# Redesigning a Minibinder Against a Phosphoesterase

The target is a phosphoesterase, and the binder is a 66-residue minibinder.

Target sequence: MRVGVVSDSHGEIKNLKRAVEKLIEKHSVEVIVHLGDNYDDAVVLKNLGIKVIRVPGVFSNHYQNKNIFNRVVETFNGKRVLITHTEKSHENDLPDDLKPEELIGKKAVDVVFYGHTHIPKVEERQGILYVNPGHLKTMDKKGYPPSFAVVDFQNKVNVTIYTLEGEIVQNKVFLTTLERFDFPFTAHT

Starting binder sequence: MTEEEFQRRIAELSDRELFLEFLEELEDQGLLSKTTKKQRKKLGKFSREYDQPLFFIEDGKKVQYR

This is the structural model for those sequences.
Amino acid sequence: MRVGVVSDSHGEIKNLKRAVEKLIEKHSVEVIVHLGDNYDDAVVLKNLGIKVIRVPGVFSNHYQNKNIFNRVVETFNGKRVLITHTEKSHENDLPDDLKPEELIGKKAVDVVFYGHTHIPKVEERQGILYVNPGHLKTMDKKGYPPSFAVVDFQNKVNVTIYTLEGEIVQNKVFLTTLERFDFPFTAHT
Amino acid sequence: MTEEEFQRRIAELSDRELFLEFLEELEDQGLLSKTTKKQRKKLGKFSREYDQPLFFIEDGKKVQYR
Repeated sequence: MRVGVVSDSHGEIKNLKRAVEKLIEKHSVEVIVHLGDNYDDAVVLKNLGIKVIRVPGVFSNHYQNKNIFNRVVETFNGKRVLITHTEKSHENDLPDDLKPEELIGKKAVDVVFYGHTHIPKVEERQGILYVNPGHLKTMDKKGYPPSFAVVDFQNKVNVTIYTLEGEIVQNKVFLTTLERFDFPFTAHT
Repeated sequence: MTEEEFQRRIAELSDRELFLEFLEELEDQGLLSKTTKKQRKKLGKFSREYDQPLFFIEDGKKVQYR
């Protein structure tokens, strides 16, 4: 299962559409995840015939709306994925929001998709894969070009971050061993 | 960040995206949680003006400067 991940489009609708067009047409993703900033930017994706999962940015009014999930956990081909704008709990969190520190501490997730920093990054920490797709702004003060991530969920997880122009920023292959074995368990003998 | 630098940066804020960028910069540098009450009152004015909700934790309580 291939998942496209974008974040921090900041009203750059043309860049968002360009990224998603490549995700669908070149990378054959089945799901698009938008990690916020802004939640409303992802509305342009609703008529593409693809599942869209979106979470709001922490400083947006959408983040204070009780009818919007600020953090979700999804399962892609058996991998549990935390989808969040910020990697850590934030002062703007609502009382019932999922707490990343609890999920990570309990090893309840295998992968974390996060944004906010505008820094594209893939790293493993303590058996959990962290993926930031970067931003989609034409110009960002941190100097990173606009980018998006392709995450291929097989037995291993293959993450590639591309610039909007198609250059590879980073690639990582992740094989989780969190409560998983090389051979399937049979619960009945 | 010094108070003089804070005031200079605040004077440059002219729209919602510039305010958001400043909040993110302060947060990235670990400075947002270290702001003074005077600074938080100033940030609260911009939070209302630009419709960017901003909360702090003070003495274990969630606080909003309006």

Every structure and binding effect described here was computed by a model; none was measured in a laboratory.

## Loop position 54 and the target's Phe59

The first design changes the binder's Leu54 to Tyr. Predicted binding is reduced, so the starting design remains the running best. Leu54 sits in a loop and rests against the target's Phe59, while Tyr54 has no lasting contact with the target. Neighboring Gln52 and Pro53 pick up contacts with Phe59, but this doesn't make up the difference. Perhaps the larger, more polar side chain is poorly accommodated here.

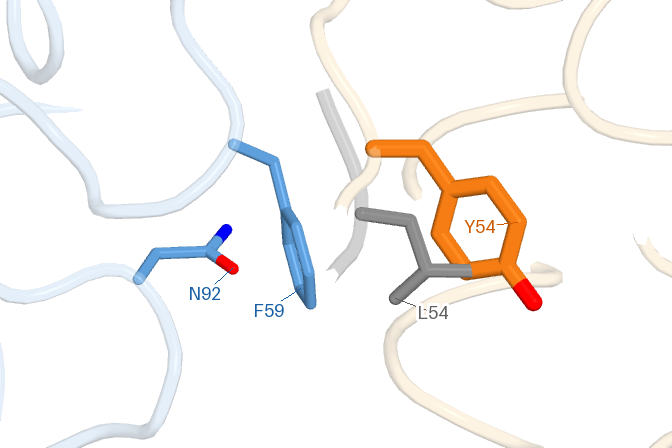
Leu54 to Tyr in close-up, with the old side chain in gray, the new one in orange and the target's Phe59 and Asn92 in blue. Each close-up shows one of several predicted models, with close polar atoms joined by dashes; some don't hold up in repeat predictions, and the text doesn't count them.

The next design replaces the same residue, Leu54 to Val. Predicted binding is improved, and this becomes the running best. Val54 keeps the contact with the target's Phe59, and the binder's Leu32 now touches that ring too. Lys62 also gains a hydrogen bond to the backbone of the target's Glu91. A small, nonpolar side chain seems to suit this spot.

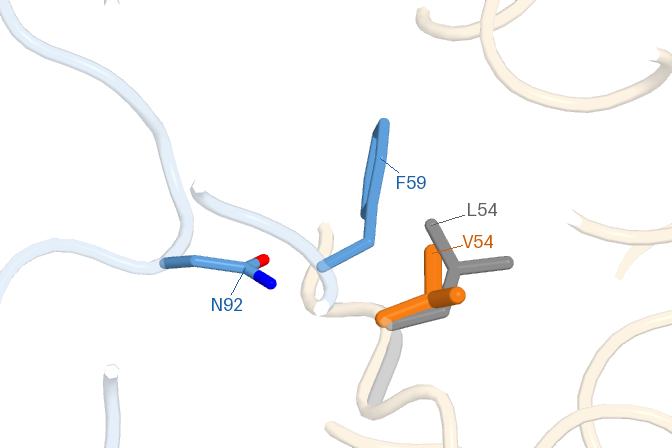
Leu54 to Val, shown with the target's Phe59 and Asn92.

## Lys62 and Glu27, two polar anchors

Lys62 to Ile comes next, on the binder's second strand. The design underperforms the running best by a wide margin in silico and is dropped. In the running best, the Lys62 side chain hydrogen-bonds to the backbone of the target's Glu91 and Asp93. With Ile62, the model no longer settles on a reliable placement for the complex. The likely reason is that Ile's hydrocarbon side chain cannot form those hydrogen bonds.

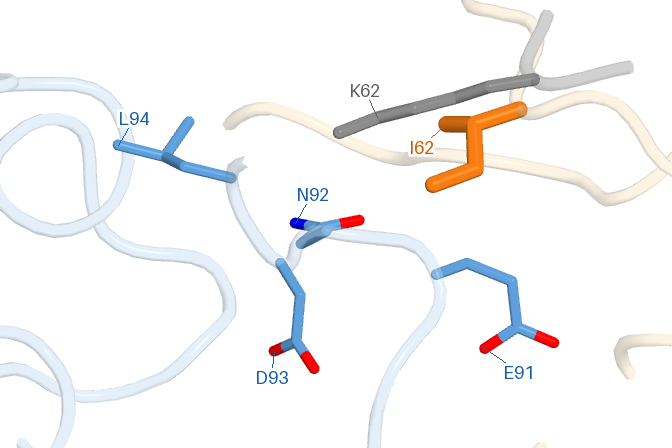
Lys62 to Ile, laid onto the earlier design's pose, with the target's Glu91, Asn92, Asp93 and Leu94.

In helix 2, Glu27 is changed to Asn. Predicted binding is greatly reduced, and the running best stands. Glu27 hydrogen-bonds to the target's His90 and His116 and touches Phe59, despite having the target's acidic Glu91 nearby. The Asn27 version yields no trustworthy complex. Asn is shorter and carries no charge, which may leave it a poor partner for the two histidines.

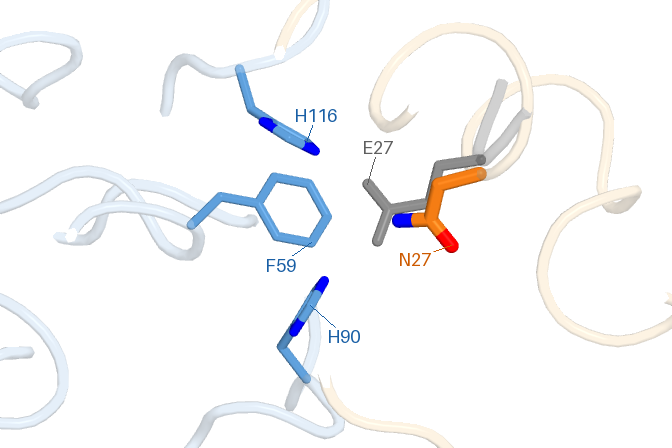
Glu27 to Asn, laid onto the earlier design's pose, with the target's Phe59, His90 and His116.

Two replacements then come together: Glu27 to Leu and Asp51 to His. Again the design falls far below the running best in silico and is set aside. Glu27 contributes the histidine contacts just described, and Asp51, in the loop, hydrogen-bonds to the target's Asn61. The model is not confident of any interface for the pair. Leu27 cannot hydrogen-bond through its side chain, which may contribute, but the two effects cannot be separated.

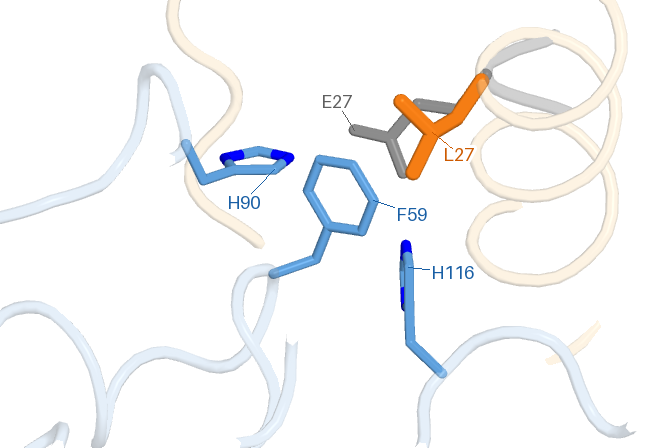
Glu27 to Leu, laid onto the earlier design's pose, with the target's Phe59, His90 and His116.

## Between the target's Asn92 and His10

Loop residue Phe55 is replaced by Tyr. This design underperforms the running best in silico and is not kept. Phe55 lies against the target's Gln64, Glu91 and Asn92, and its backbone hydrogen-bonds to Asn92. Tyr55 gains a hydrogen bond to Gln64 but loses the Glu91 contact and the backbone bond. The added polar group may have cost more than it brought.

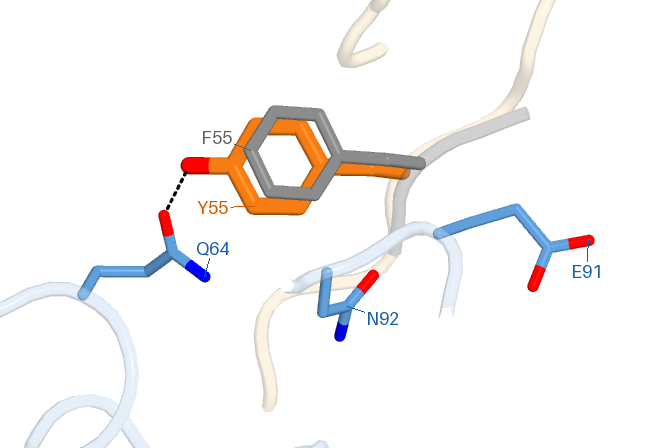
Phe55 to Tyr, shown with the target's Gln64, Glu91 and Asn92.

On helix 2, Glu17 is changed to Arg. Predicted binding is reduced, and the running best is unchanged. Glu17 hydrogen-bonds to the target's His10 and Asn38 and lies against His10. Arg17 keeps only a marginal contact with His10. Reversing the charge probably removes a side chain that suited these two partners.

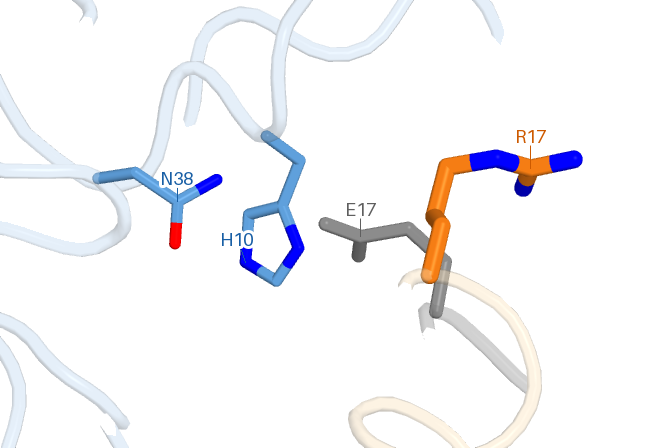
Glu17 to Arg, shown with the target's His10 and Asn38.

Back at the loop, Val54 is replaced by Phe. The predicted loss is large, so Val54 stays. Val54 rests against the target's Phe59; with Phe54, the model cannot place the complex reliably. Phe is nonpolar, like Val, so polarity is not the problem. Size is the more likely one, in line with the weaker prediction for Tyr54.

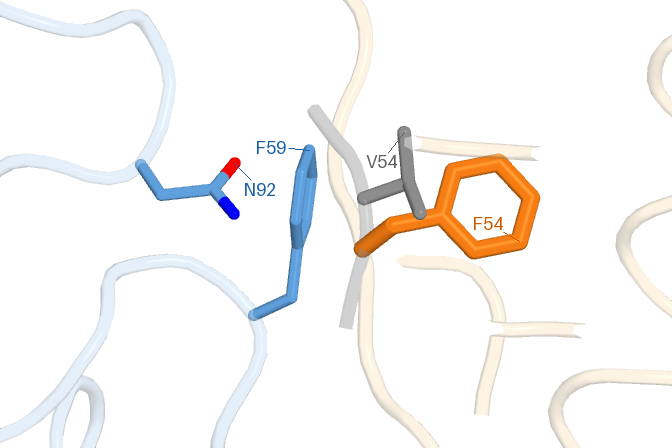
Val54 to Phe, shown with the target's Phe59 and Asn92.

## Contact residues and their supports

Phe56, on the binder's first strand, is changed to Asn. Predicted binding drops sharply, and the design is discarded. Neither side chain has a lasting contact with the target, so any effect must be indirect. Neighboring Pro53 loses its contact with the target's Gln64 and its backbone hydrogen bond to Asn92. Swapping a large nonpolar ring for a small polar group may disturb the binder itself, though the contacts cannot prove it.

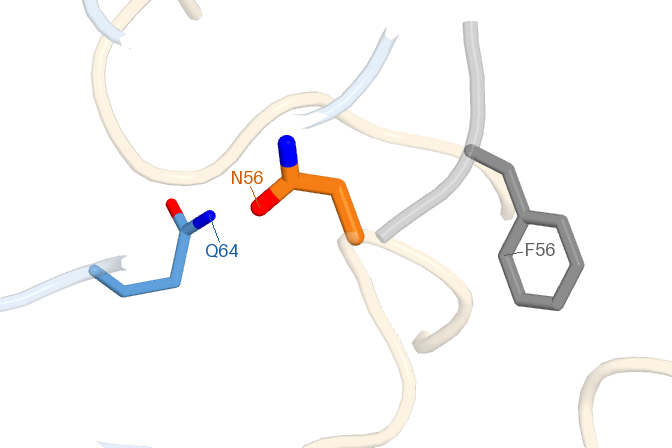
Phe56 to Asn, with the old binder laid onto the new pose and the target's Gln64 drawn.

Helix 2 is the site of the next replacement, Leu20 to Phe. The design underperforms in silico, leaving the running best in place. Leu20 touches the target's His10 and Phe59; Phe20 keeps both and adds Asp37. Elsewhere, however, Glu17 loses its hydrogen bond to Asn38, and Lys62 loses its bond to the backbone of Glu91. The bulkier ring may gain local contact at the expense of its surroundings.

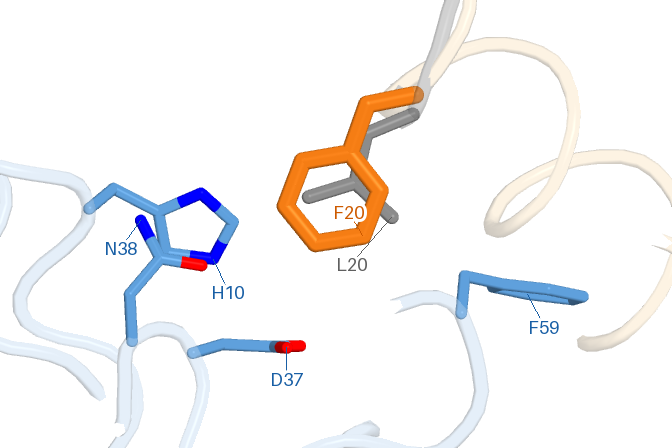
Leu20 to Phe, shown with the target's His10, Asp37, Asn38 and Phe59.

Phe46, in helix 3, is replaced by Tyr. This design outperforms the running best in silico and takes its place. Neither Phe46 nor Tyr46 has a lasting contact with the target. The binder's Lys62 gains contact with the target's Asn92 but gives up its hydrogen bond to the backbone of Glu91. These mixed changes do not explain the gain.

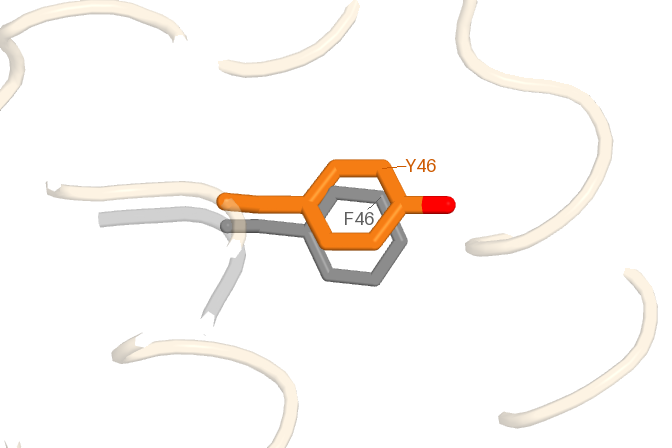
Phe46 to Tyr, a position with no target residue close enough to draw.

## The loop edge and the target's lysines

Phe55 is now changed to Ile. On its own, this replacement reduces predicted binding, and the running best keeps Phe55. Ile55 retains the contacts with the target's Glu91 and Asn92, including the backbone hydrogen bond to Asn92. It no longer reaches Gln64, and Lys62 loses its contact with Asn92. Ile's smaller side chain probably covers less of the target.

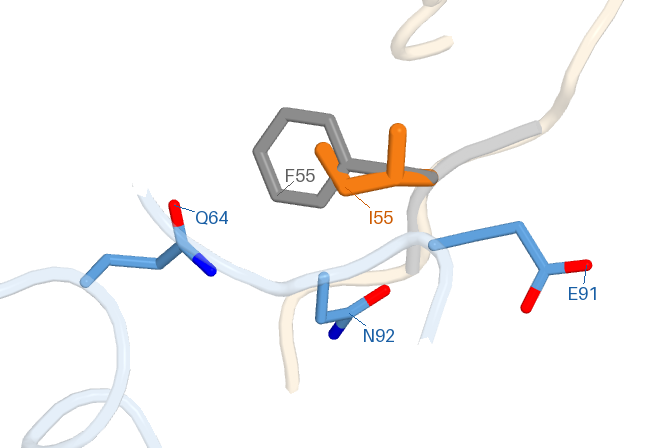
Phe55 to Ile, shown with the target's Gln64, Glu91 and Asn92.

On helix 2, Glu21 is replaced by Asp. Predicted binding is essentially unchanged, and Glu21 is retained. Glu21 forms a salt bridge with the target's Lys137, and Asp21 forms it as well, while its backbone also hydrogen-bonds to Lys141. The shared negative charge probably accounts for the similar result.

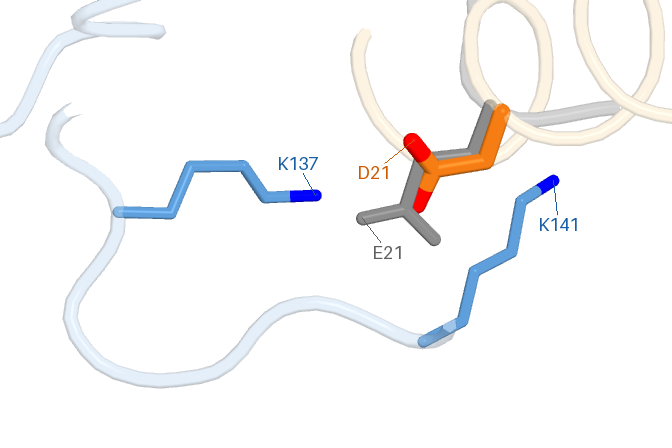
Glu21 to Asp, shown with the target's Lys137 and Lys141.

The next design combines Gln52 to Met with Phe55 to Ile. Predicted binding is improved, and the pair is carried forward. Gln52 makes only slight contact with the target's Phe59 and Ser60, whereas Met52 settles against Phe59, where Glu27 now also makes contact. Ile55 behaves as it did alone, without Gln64. Since Ile55 alone scored below the running best, Met52 appears to make the difference in this pairing, plausibly by offering Phe59 a nonpolar partner. Met52 was not tested with Phe55.

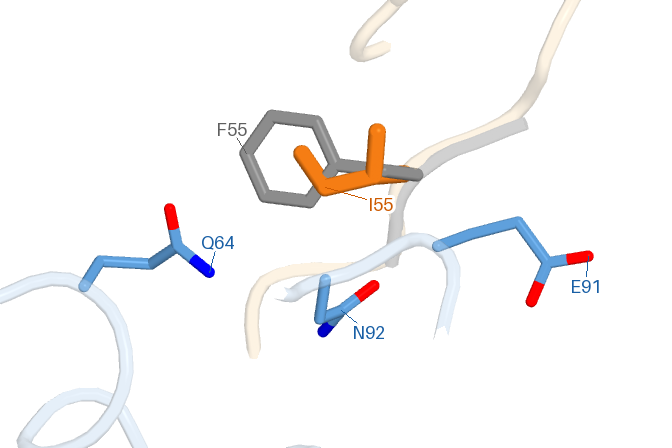
Phe55 to Ile from the paired design, shown with the target's Gln64, Glu91 and Asn92.

Another pair follows: Glu17 to Thr and Ile55 to Lys. The design underperforms the running best in silico and is rejected. Thr17 loses Glu17's hydrogen bonds to the target's His10 and Asn38, leaving little contact. Lys55 gains a hydrogen bond to Gln64 and keeps its backbone bond to Asn92, but loses contact with Glu91. Thr's smaller, uncharged side chain may be part of the problem, but the pair does not show how much each change costs.

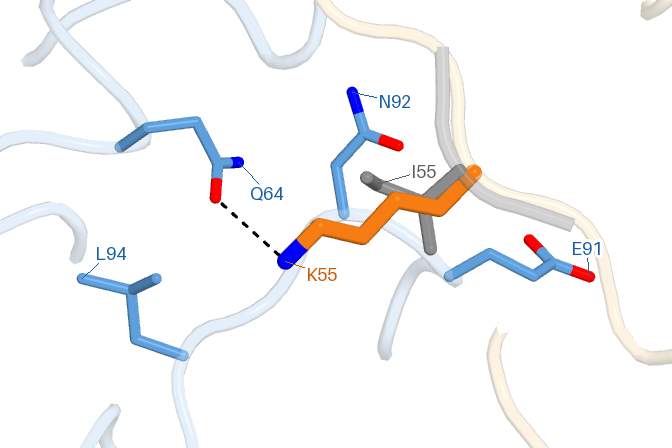
Ile55 to Lys, shown with the target's Gln64, Glu91, Asn92 and Leu94.

## Helix 2 over the target's Phe59

Leu23 to Ile and Val54 to Ala are made together. Predicted binding is greatly reduced, and neither is kept. Ile23 still touches the target's Phe59, as Leu23 does, but Ala54 makes no lasting contact. The backbone hydrogen bonds from Pro53 and Ile55 to Asn92 disappear too. Ala may be too small to reach Phe59, though the share of each replacement remains unknown.

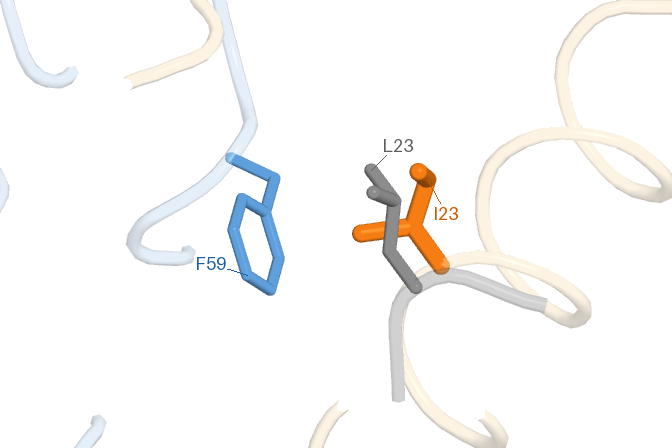
Leu23 to Ile, shown with the target's Phe59.

Leu23 is then replaced by Tyr alone. This design falls far short of the running best in silico, and Leu23 remains. Leu23 lies against the target's Phe59, whereas the Tyr23 version gives no dependable model of the complex. A larger side chain with a polar group probably does not suit this nonpolar contact.

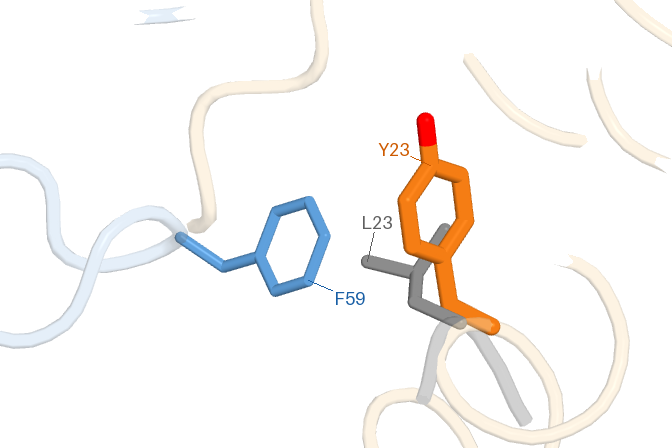
Leu23 to Tyr, shown with the target's Phe59.

The overall best is the design carrying Val54, Tyr46, Met52 and Ile55, predicted to bind far better than the starting design.

Best binder sequence: MTEEEFQRRIAELSDRELFLEFLEELEDQGLLSKTTKKQRKKLGKYSREYDMPVIFIEDGKKVQYR

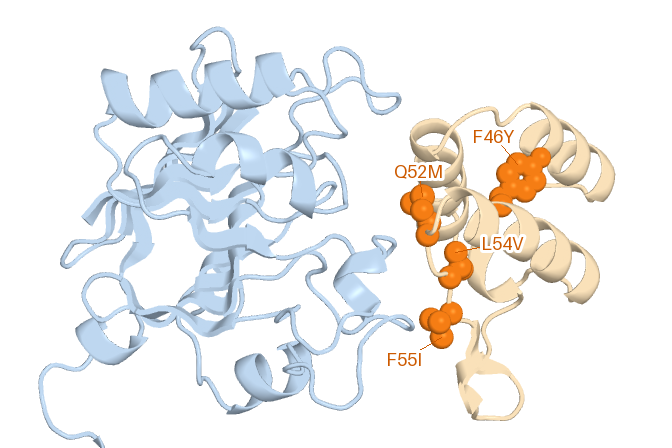
The whole complex, with the target in pale blue, the binder in pale orange and the side chains that differ from the start as orange spheres.

## What this target wants from a binder

The predictions favor nonpolar side chains of moderate size around the target's Phe59. Leu suits positions 20 and 23, and Val suits 54, where Tyr and Phe are both too much and Ala, tested only in a pair, looks too little. Met52 adds to this patch, but its benefit is shown only alongside Ile55. Position 55 depends on its surroundings: Ile is favored with Met52, but not with Gln52.

Around that patch, the predictions favor specific polar partners. Glu17 serves the target's His10 and Asn38, and Glu27 serves His90 and His116. An acid at 21, either Glu or Asp, pairs with Lys137. Lys62 reaches the backbone of Glu91 and Asp93, a role Ile cannot fill. Asp51 bonds to Asn61, but its importance is uncertain because it was changed only together with Glu27.

Residues away from the target matter as well: Phe56 is preferred over Asn, and Tyr46 over Phe, for reasons the contacts leave open. What to avoid, on these predictions, is oversized rings against Phe59, lost or reversed charge at 17, and neutral replacements at 27 or 62.